Antibody Fv designs against a ChsH2 C-terminal OB-fold domain-containing protein

Target, a ChsH2 C-terminal OB-fold domain-containing protein from Chloroflexota: MTIKKIVSVDPSRFKLNEVNPDEFKLIGYTCNECDIFIFGPATNCQKCTNADVTPVDFSGDATLHSYTLIKVAPAGWIGATPYILAEAELSEGPHVLAEIIGVDFDDLSVGIPLKIAYVIHDSDKVATAVYKWQVSK

Starting Fv, with heavy (HC) and light (LC) chains each numbered sequentially: VH: QVQLQQSGGGSVKPGGSLKLSCSASGFDVKNYYMSWVRQTPEKRLEWVASMDQSGTTYYPDTVKGRFTISRDTVKNIVYLQMSSLRSEDTAMYYCVRSSTNSVYWGQGTTVTVSS VL: DVLLTQTPLSLPVSLGEQASISCRSSQSLLDSDGDNWLEWYLQKPGQSPKLLIYKASNRVSGVPDRFSGSGSGTDFTLKISRVEAEDLGIYYCFQNEHRPYTFGGGTKLEIK

Predicted starting complex, target first:
Amino acid sequence: MTIKKIVSVDPSRFKLNEVNPDEFKLIGYTCNECDIFIFGPATNCQKCTNADVTPVDFSGDATLHSYTLIKVAPAGWIGATPYILAEAELSEGPHVLAEIIGVDFDDLSVGIPLKIAYVIHDSDKVATAVYKWQVSK
Amino acid sequence: QVQLQQSGGGSVKPGGSLKLSCSASGFDVKNYYMSWVRQTPEKRLEWVASMDQSGTTYYPDTVKGRFTISRDTVKNIVYLQMSSLRSEDTAMYYCVRSSTNSVYWGQGTTVTVSS
Amino acid sequence: DVLLTQTPLSLPVSLGEQASISCRSSQSLLDSDGDNWLEWYLQKPGQSPKLLIYKASNRVSGVPDRFSGSGSGTDFTLKISRVEAEDLGIYYCFQNEHRPYTFGGGTKLEIK
């Protein structure tokens, strides 16, 4: 049986291969003038305003920069509560907020290695891929 | 190359239990919709279990409460735990991987339930 | 439950002839996006089933263009424009719009 199309929750930040779900990347841009990286969509460098930016795929490797336990979810949250919101620093520099999964709150510490992953929301063949952080193995 | 290698079939008496295994290679089972489909001796095909990418499971009423689909994402294996087996559960059991435009079937594993 | 009724149950043909297989569903398989969740499978002797057609009319990569699917809602047809020996086996329609997901009873394509 075939399934419905797997779509990214935000295609401007998280790229999927619709045929091969194992191929996925966080995406953004690099500035060719000042060498900074920008997570997500950009037409100009946010530091130097130059329009010479080039699309880039990020490695998905990061370190945990900060985190908090969310006990009362905002409107529209479809996951469980409590959940852990993580700010991860990509190896390329930008910070990316996402839920961290597969780990207990008390086992986290700043600086641990993370890897990008995704989960599917609202599924029975309906597939919205939502990027999440996991502790690197 | 995508492969689904099945094992764990056999003969069992009514009321017995079996656990089928589906070892996957060439892809990560956590990222795919996985199913079990059986084929009766009369060649009828019947869907019996699915697990979506988020780990949610689905069953027809004919097996609900008796069969459990599960996975080990470290070993990259999908399982079908079958309990309270009946003669009508006698079939070839197929592990199935689904995508938007392709479907892969394992080689099948025979389960025979007889006195 | 959705009942899929295939006709005929057995279809003897000569090589090179056209074959046509019907699948009728007891409920509409059309979703809110306009897609028909009807699939066609071929099971050759001694093999696992293989997907030929998905969403009623889309051929899977590598399936010859002599296979075509058509229909919408409740009435669906698989056509083989020129039957070859490798096309012999049992054809199943399948629906995955409504749980429980169900197969048709099968149509055996065989040489006269």

All structures and binding effects here were computed, so they are plausible predictions rather than measurements.

1. Swapping HC glutamine 53 to tryptophan, in CDR-H2, made predicted binding weaker. The glutamine had rested against target Ile120. The variant could not be placed reliably on the target, so no new contacts were available to explain the loss. The starting Fv remained the working design.

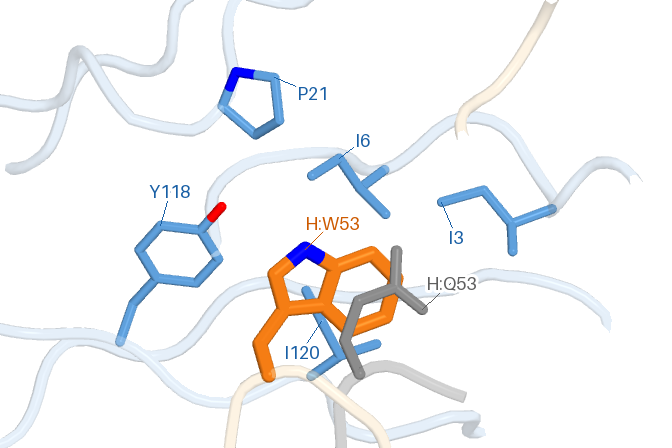
HC glutamine 53 (gray) to tryptophan (orange), with target Ile3, Ile6, Pro21, Tyr118 and Ile120 in blue. The close-ups each come from a single predicted structure, whose polar contacts are dashed; some don't hold up in repeat predictions, and the text doesn't count them.

2. HC asparagine 31 to tyrosine, in CDR-H1, seemed to help modelled binding greatly. The asparagine had touched target Pro21 and hydrogen-bonded to Asp22, whereas the tyrosine lay against target Asp22, Phe24 and Tyr118. Its ring probably suited this aromatic patch. Next door, HC Tyr32 moved its hydrogen bond from target Asn20 to Asp22. The swap was kept.

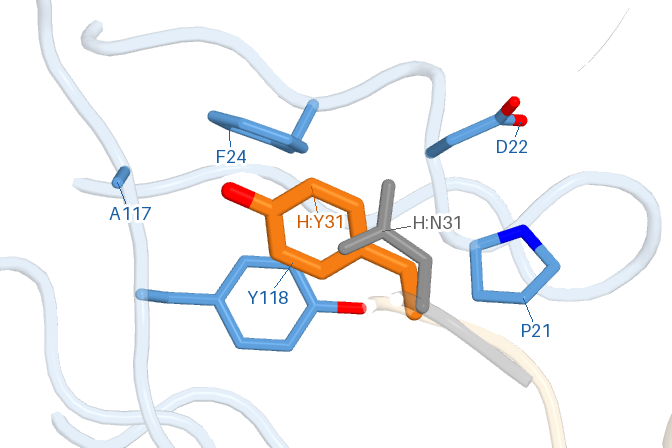
HC asparagine 31 to tyrosine, with target Pro21, Asp22, Phe24 and Tyr118.

3. With HC threonine 100 to valine (CDR-H3) and LC glutamate 39 to asparagine (CDR-L1), predicted binding trailed that of the working design. Valine preserved the contact with target Lys5. The glutamate had touched target Met1 and hydrogen-bonded to the backbone and side chain of Thr2, which the shorter asparagine only grazed. Those lost bonds were a likely cost, though the swaps were not separated. Neither was kept.

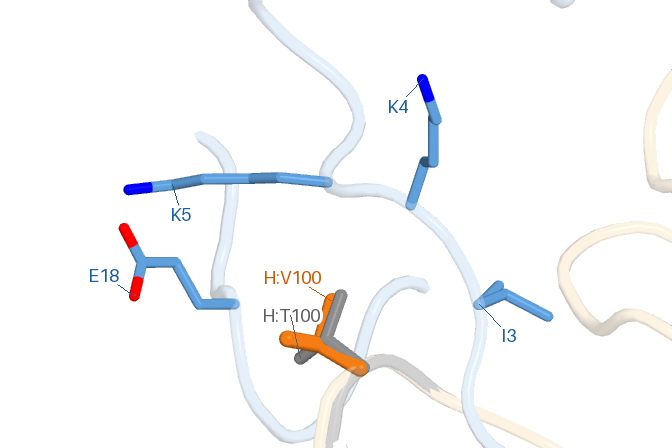
HC threonine 100 to valine, with target Ile3, Lys4, Lys5 and Glu18.

4. HC tyrosine 31 to asparagine, together with HC threonine 100 to valine, gave a predicted affinity loss. The asparagine hydrogen-bonded to target Asp22 and touched Pro21 and Tyr118 but missed Phe24, while the valine met target Ile3 instead of Lys5. Losing the ring plausibly mattered, given step 2. Both swaps were dropped.

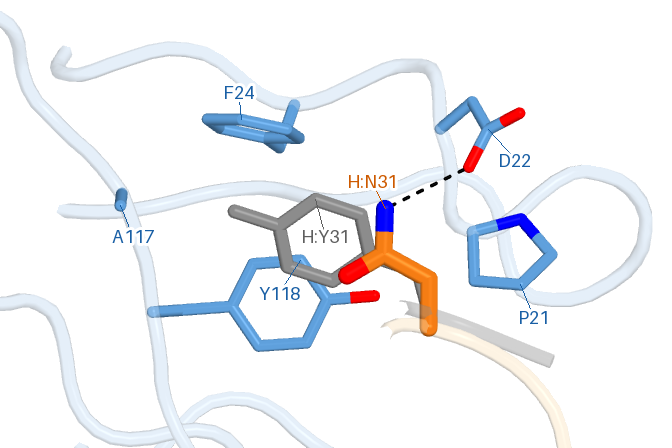
HC tyrosine 31 to asparagine, with target Pro21, Asp22, Phe24 and Tyr118.

5. With HC glutamine 53 to tryptophan, now alongside HC Tyr31, the modelled grip on the target loosened. The large ring reached target Ile3, Ile6 and Ala127 as well as Ile120, the glutamine's partner. This broader contact did not explain the loss, and the working design was unchanged.

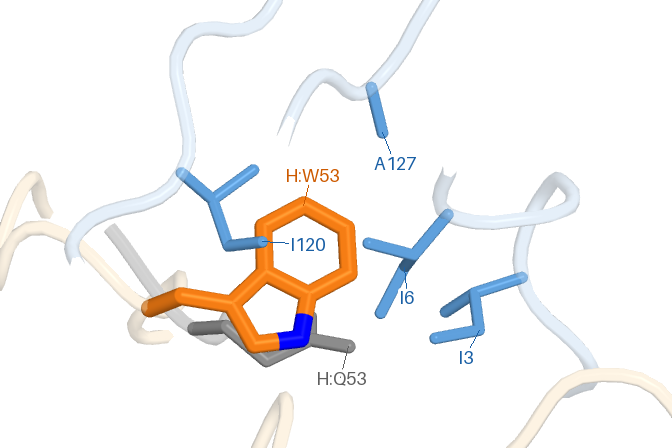
HC glutamine 53 to tryptophan, with target Ile3, Ile6, Ile120 and Ala127.

6. HC tyrosine 31 to isoleucine plus HC threonine 100 to tyrosine made computed binding weaker. HC Tyr100 stayed against target Lys5 and added a hydrogen bond to the backbone of Glu18. HC Ile31, however, reached only target Pro21 and Asp22, and HC Asp28 lost its backbone hydrogen bond to that aspartate. Leaving the aromatic patch may have outweighed any gain, and the pair was discarded.

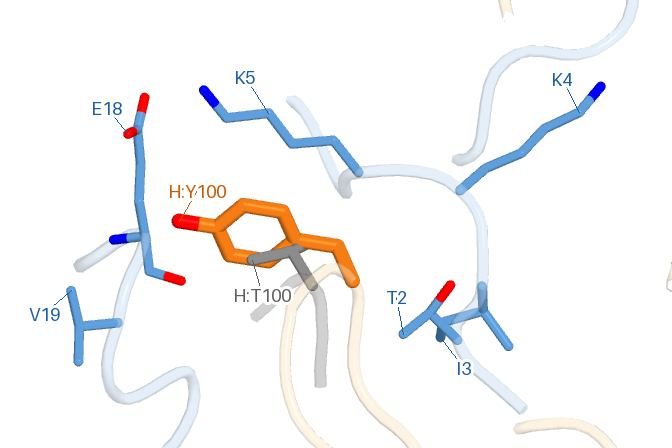
HC threonine 100 to tyrosine, with target Ile3, Lys4, Lys5 and Glu18.

7. HC aspartate 28 to threonine (CDR-H1) with HC asparagine 101 to tyrosine (CDR-H3) appeared to help predicted binding greatly. The threonine kept the backbone hydrogen bond to target Asp22, bonded to it through the side chain too, and removed a negative charge. The asparagine had only brushed target Thr2 and Val19, whereas the tyrosine leaned on Glu18. HC Thr100 also gained a hydrogen bond to the backbone of target Lys4. Both swaps were kept, their separate contributions unknown.

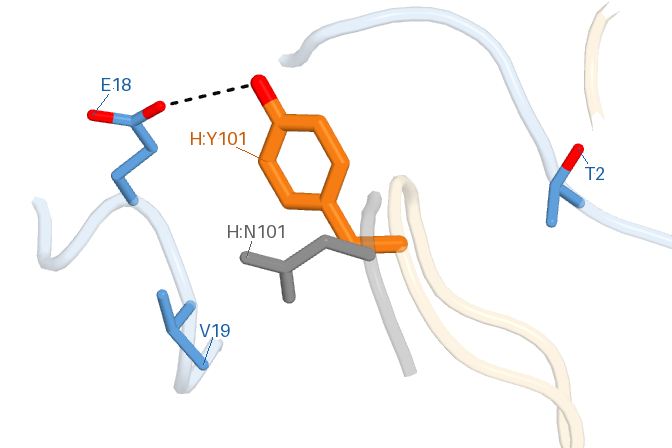
HC asparagine 101 to tyrosine, with target Thr2, Glu18 and Val19.

8. After HC tyrosine 32 to glutamate, in CDR-H1, expected binding fell far behind that of the working design. The tyrosine had covered target Pro21 and hydrogen-bonded to Asp22. No dependable structure of the complex emerged, but trading the ring for an acid beside that aspartate probably cost packing and added repulsion. The tyrosine stayed.

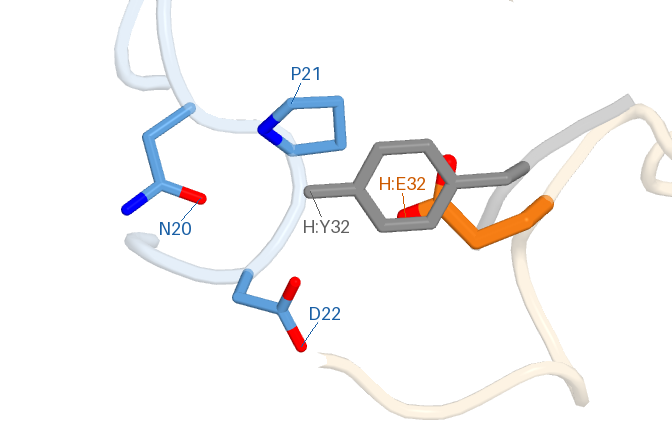
HC tyrosine 32 to glutamate, overlaid on the earlier design's pose, with target Asn20, Pro21 and Asp22.

9. LC aspartate 33 to valine and LC glutamate 39 to threonine, both in CDR-L1, brought a large predicted affinity loss. The aspartate had scarcely reached target Lys125, while the glutamate had held target Met1 and Thr2. The variant's placement was uncertain. As in step 3, the missing glutamate was a likely but unproven cause, and neither swap was retained.

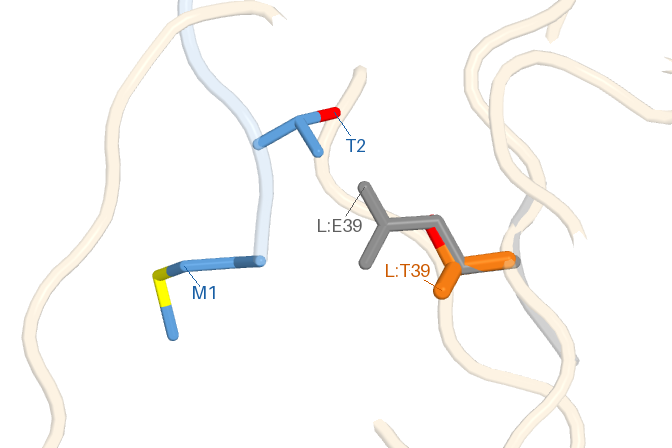
LC glutamate 39 to threonine, overlaid on the earlier design's pose, with target Met1 and Thr2.

10. HC serine 98 to leucine, in CDR-H3, loosened the predicted grip. The serine had hydrogen-bonded to the backbone of target Met1. Leucine touched target Met1 and Ile3 but had no hydroxyl for that bond, and HC Tyr33 and LC Tyr101 lost contact with the methionine. A small polar residue seemed to fit better, and the serine stayed.

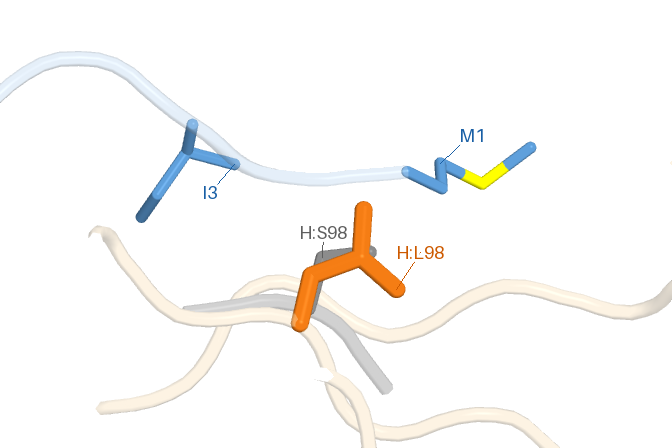
HC serine 98 to leucine, with target Met1 and Ile3.

11. HC serine 99 to methionine and HC tyrosine 101 to asparagine, both in CDR-H3, made modelled binding weaker. Methionine preserved the backbone-to-backbone hydrogen bond with target Ile3 and added contact with Pro21. The asparagine gave up target Glu18 and merely skimmed Thr2, while HC Thr100 lost its bond to target Lys4. Undoing part of step 7 may have been responsible. Both swaps were dropped.

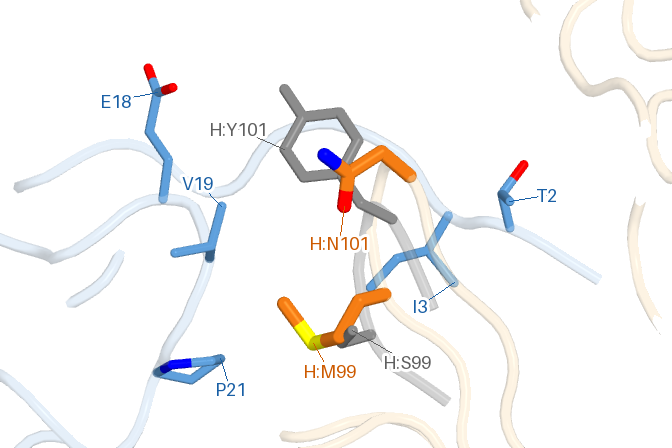
HC serine 99 to methionine and tyrosine 101 to asparagine, with target Thr2, Ile3, Glu18 and Pro21.

12. HC serine 99 to proline seemed to hurt predicted binding badly. The backbone hydrogen bond with target Ile3 disappeared, and HC Thr100 let go of target Lys4 and Lys5. Proline lacks an amide hydrogen and restricts the backbone, so it probably disrupted a pairing that serine and methionine both allowed. It was not kept.

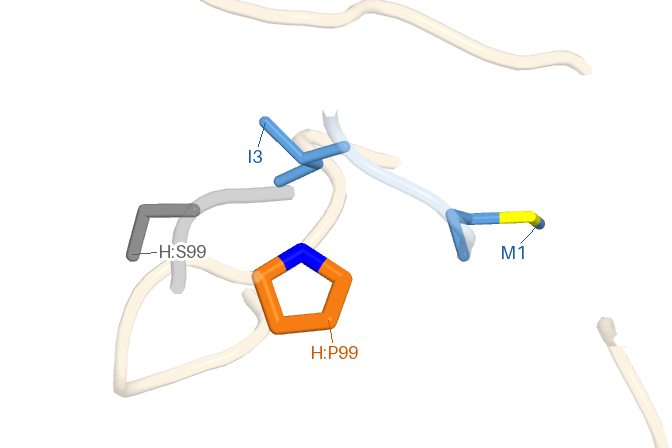
HC serine 99 to proline, with the old binder overlaid on the new pose beside target Met1 and Ile3.

13. With LC tyrosine 54 to leucine, in the framework, computed binding resembled that of the working design. Either side chain sat against target Thr2, suggesting that this contact needed no ring. Target Met1 gained a backbone hydrogen bond with LC Glu39 but lost touch with HC Tyr33 and LC Tyr101. The swap was not carried forward.

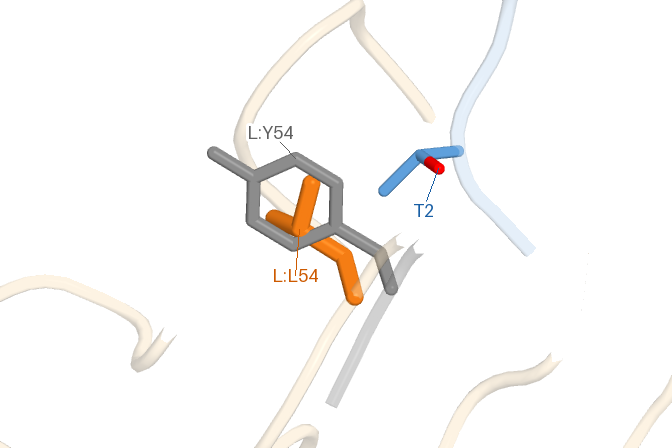
LC tyrosine 54 to leucine, with target Thr2.

14. HC tyrosine 31 to aspartate produced a large loss of predicted affinity. The tyrosine had spanned target Pro21, Asp22, Phe24 and Tyr118, and the variant had no trustworthy bound arrangement. A short acid presumably covered the aromatic patch poorly and was repelled by target Asp22. The working design kept its tyrosine.

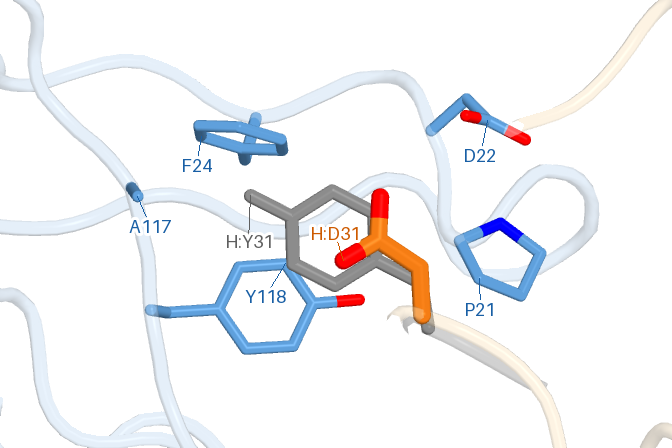
HC tyrosine 31 to aspartate, overlaid on the earlier design's pose, with target Pro21, Asp22, Phe24 and Tyr118.

15. HC tyrosine 33 to tryptophan (CDR-H1) with HC glutamine 53 to tryptophan tightened the modelled grip. HC Trp33 kept contact with target Ile3 but left Met1, which HC Ser35 now touched. HC Trp53 extended beyond target Ile120 to Ile3, Ile6, Asp122 and Ala127, a largely hydrophobic surface. Because that swap alone had fared worse in steps 1 and 5, any benefit from it may have depended on HC Trp33 or the step 7 changes. Both tryptophans were kept.

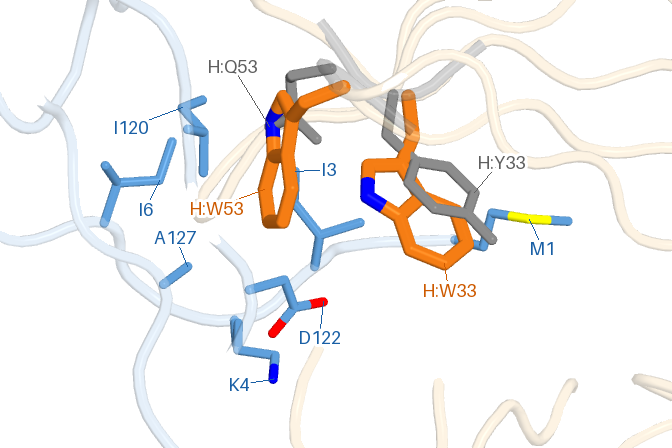
HC tyrosine 33 and glutamine 53 to tryptophan, with target Met1, Ile3, Ile6, Ile120, Asp122 and Ala127.

16. HC tyrosine 31 to alanine with HC threonine 100 to serine made predicted binding far weaker. The tyrosine had covered the aromatic patch and by now hydrogen-bonded to the backbone of target Tyr118, while the threonine had held target Lys4 and Lys5. The variant could not be positioned with confidence. Earlier steps pointed to the missing ring, although the serine may have contributed. Neither swap was kept.

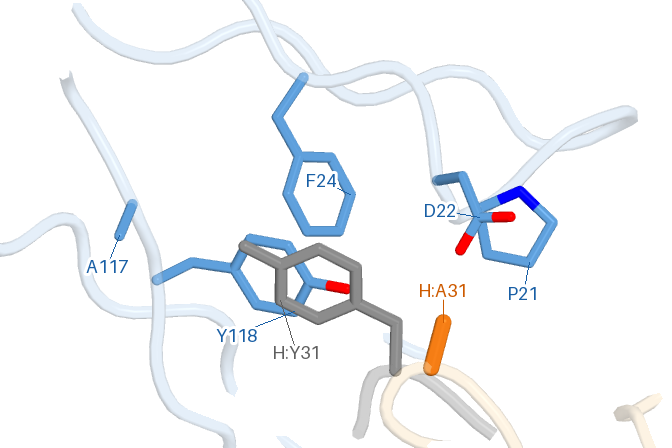
HC tyrosine 31 to alanine, with target Pro21, Asp22, Phe24 and Tyr118.

17. LC serine 32 to aspartate (CDR-L1) with LC phenylalanine 94 to tyrosine (CDR-L3) seemed neutral for predicted binding. The serine's hydrogen bond to target Lys125 was lost, and the aspartate made no lasting contact despite its complementary charge. Tyrosine sat against target Met1 as phenylalanine had. The effects may have been small or offsetting, and the working design was unchanged.

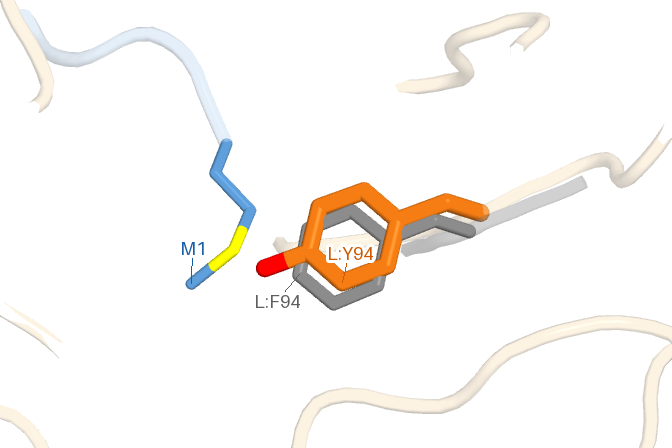
LC phenylalanine 94 to tyrosine, with target Met1.

The best design came from step 15 and was predicted to bind far better than the start. Its new residues were HC Thr28, Tyr31, Trp33, Trp53 and Tyr101.

Final Fv: VH: QVQLQQSGGGSVKPGGSLKLSCSASGFTVKYYWMSWVRQTPEKRLEWVASMDWSGTTYYPDTVKGRFTISRDTVKNIVYLQMSSLRSEDTAMYYCVRSSTYSVYWGQGTTVTVSS VL: DVLLTQTPLSLPVSLGEQASISCRSSQSLLDSDGDNWLEWYLQKPGQSPKLLIYKASNRVSGVPDRFSGSGSGTDFTLKISRVEAEDLGIYYCFQNEHRPYTFGGGTKLEIK

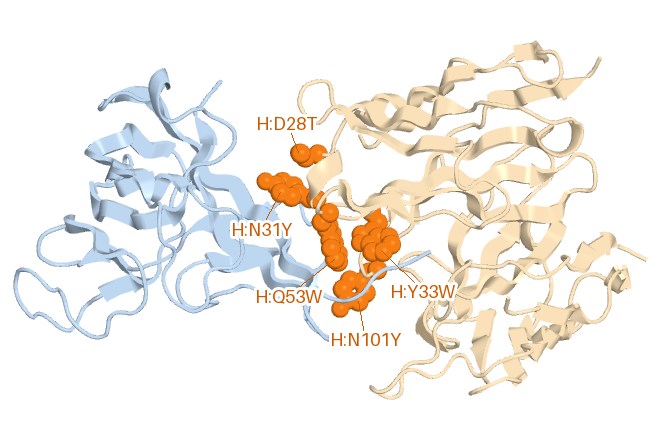
The final complex, with the target in pale blue, the binder in pale orange and side chains changed from the start as orange spheres.

The predictions favored a binder that held the target's N-terminus between its chains. HC Trp47, HC Val103 and LC Phe94 supplied hydrophobic contact with target Met1. Hydrogen bonds along the terminal segment came from a small polar HC Ser98, the backbone of HC Ser99, HC Thr100, and LC Glu39, Tyr41 and Asn96.

The clearest single preference was for tyrosine at HC 31, against target Phe24 and Tyr118. Nearby, target Asp22 was met by neutral hydroxyl-bearing residues, HC Thr28 and Tyr32. HC Thr28 and HC Tyr101, whose ring lay on target Glu18, were favored as a pair. So were tryptophans at HC 33 and 53, around target Ile3 and Ile120.

The predictions argued against acids at HC 31 or 32, leucine at HC 98, proline at HC 99 and tryptophan at HC 53 as a lone swap. Shortening LC Glu39 also looked unfavorable, though it was only tried alongside other swaps. Touching more of the target did not by itself improve predicted binding.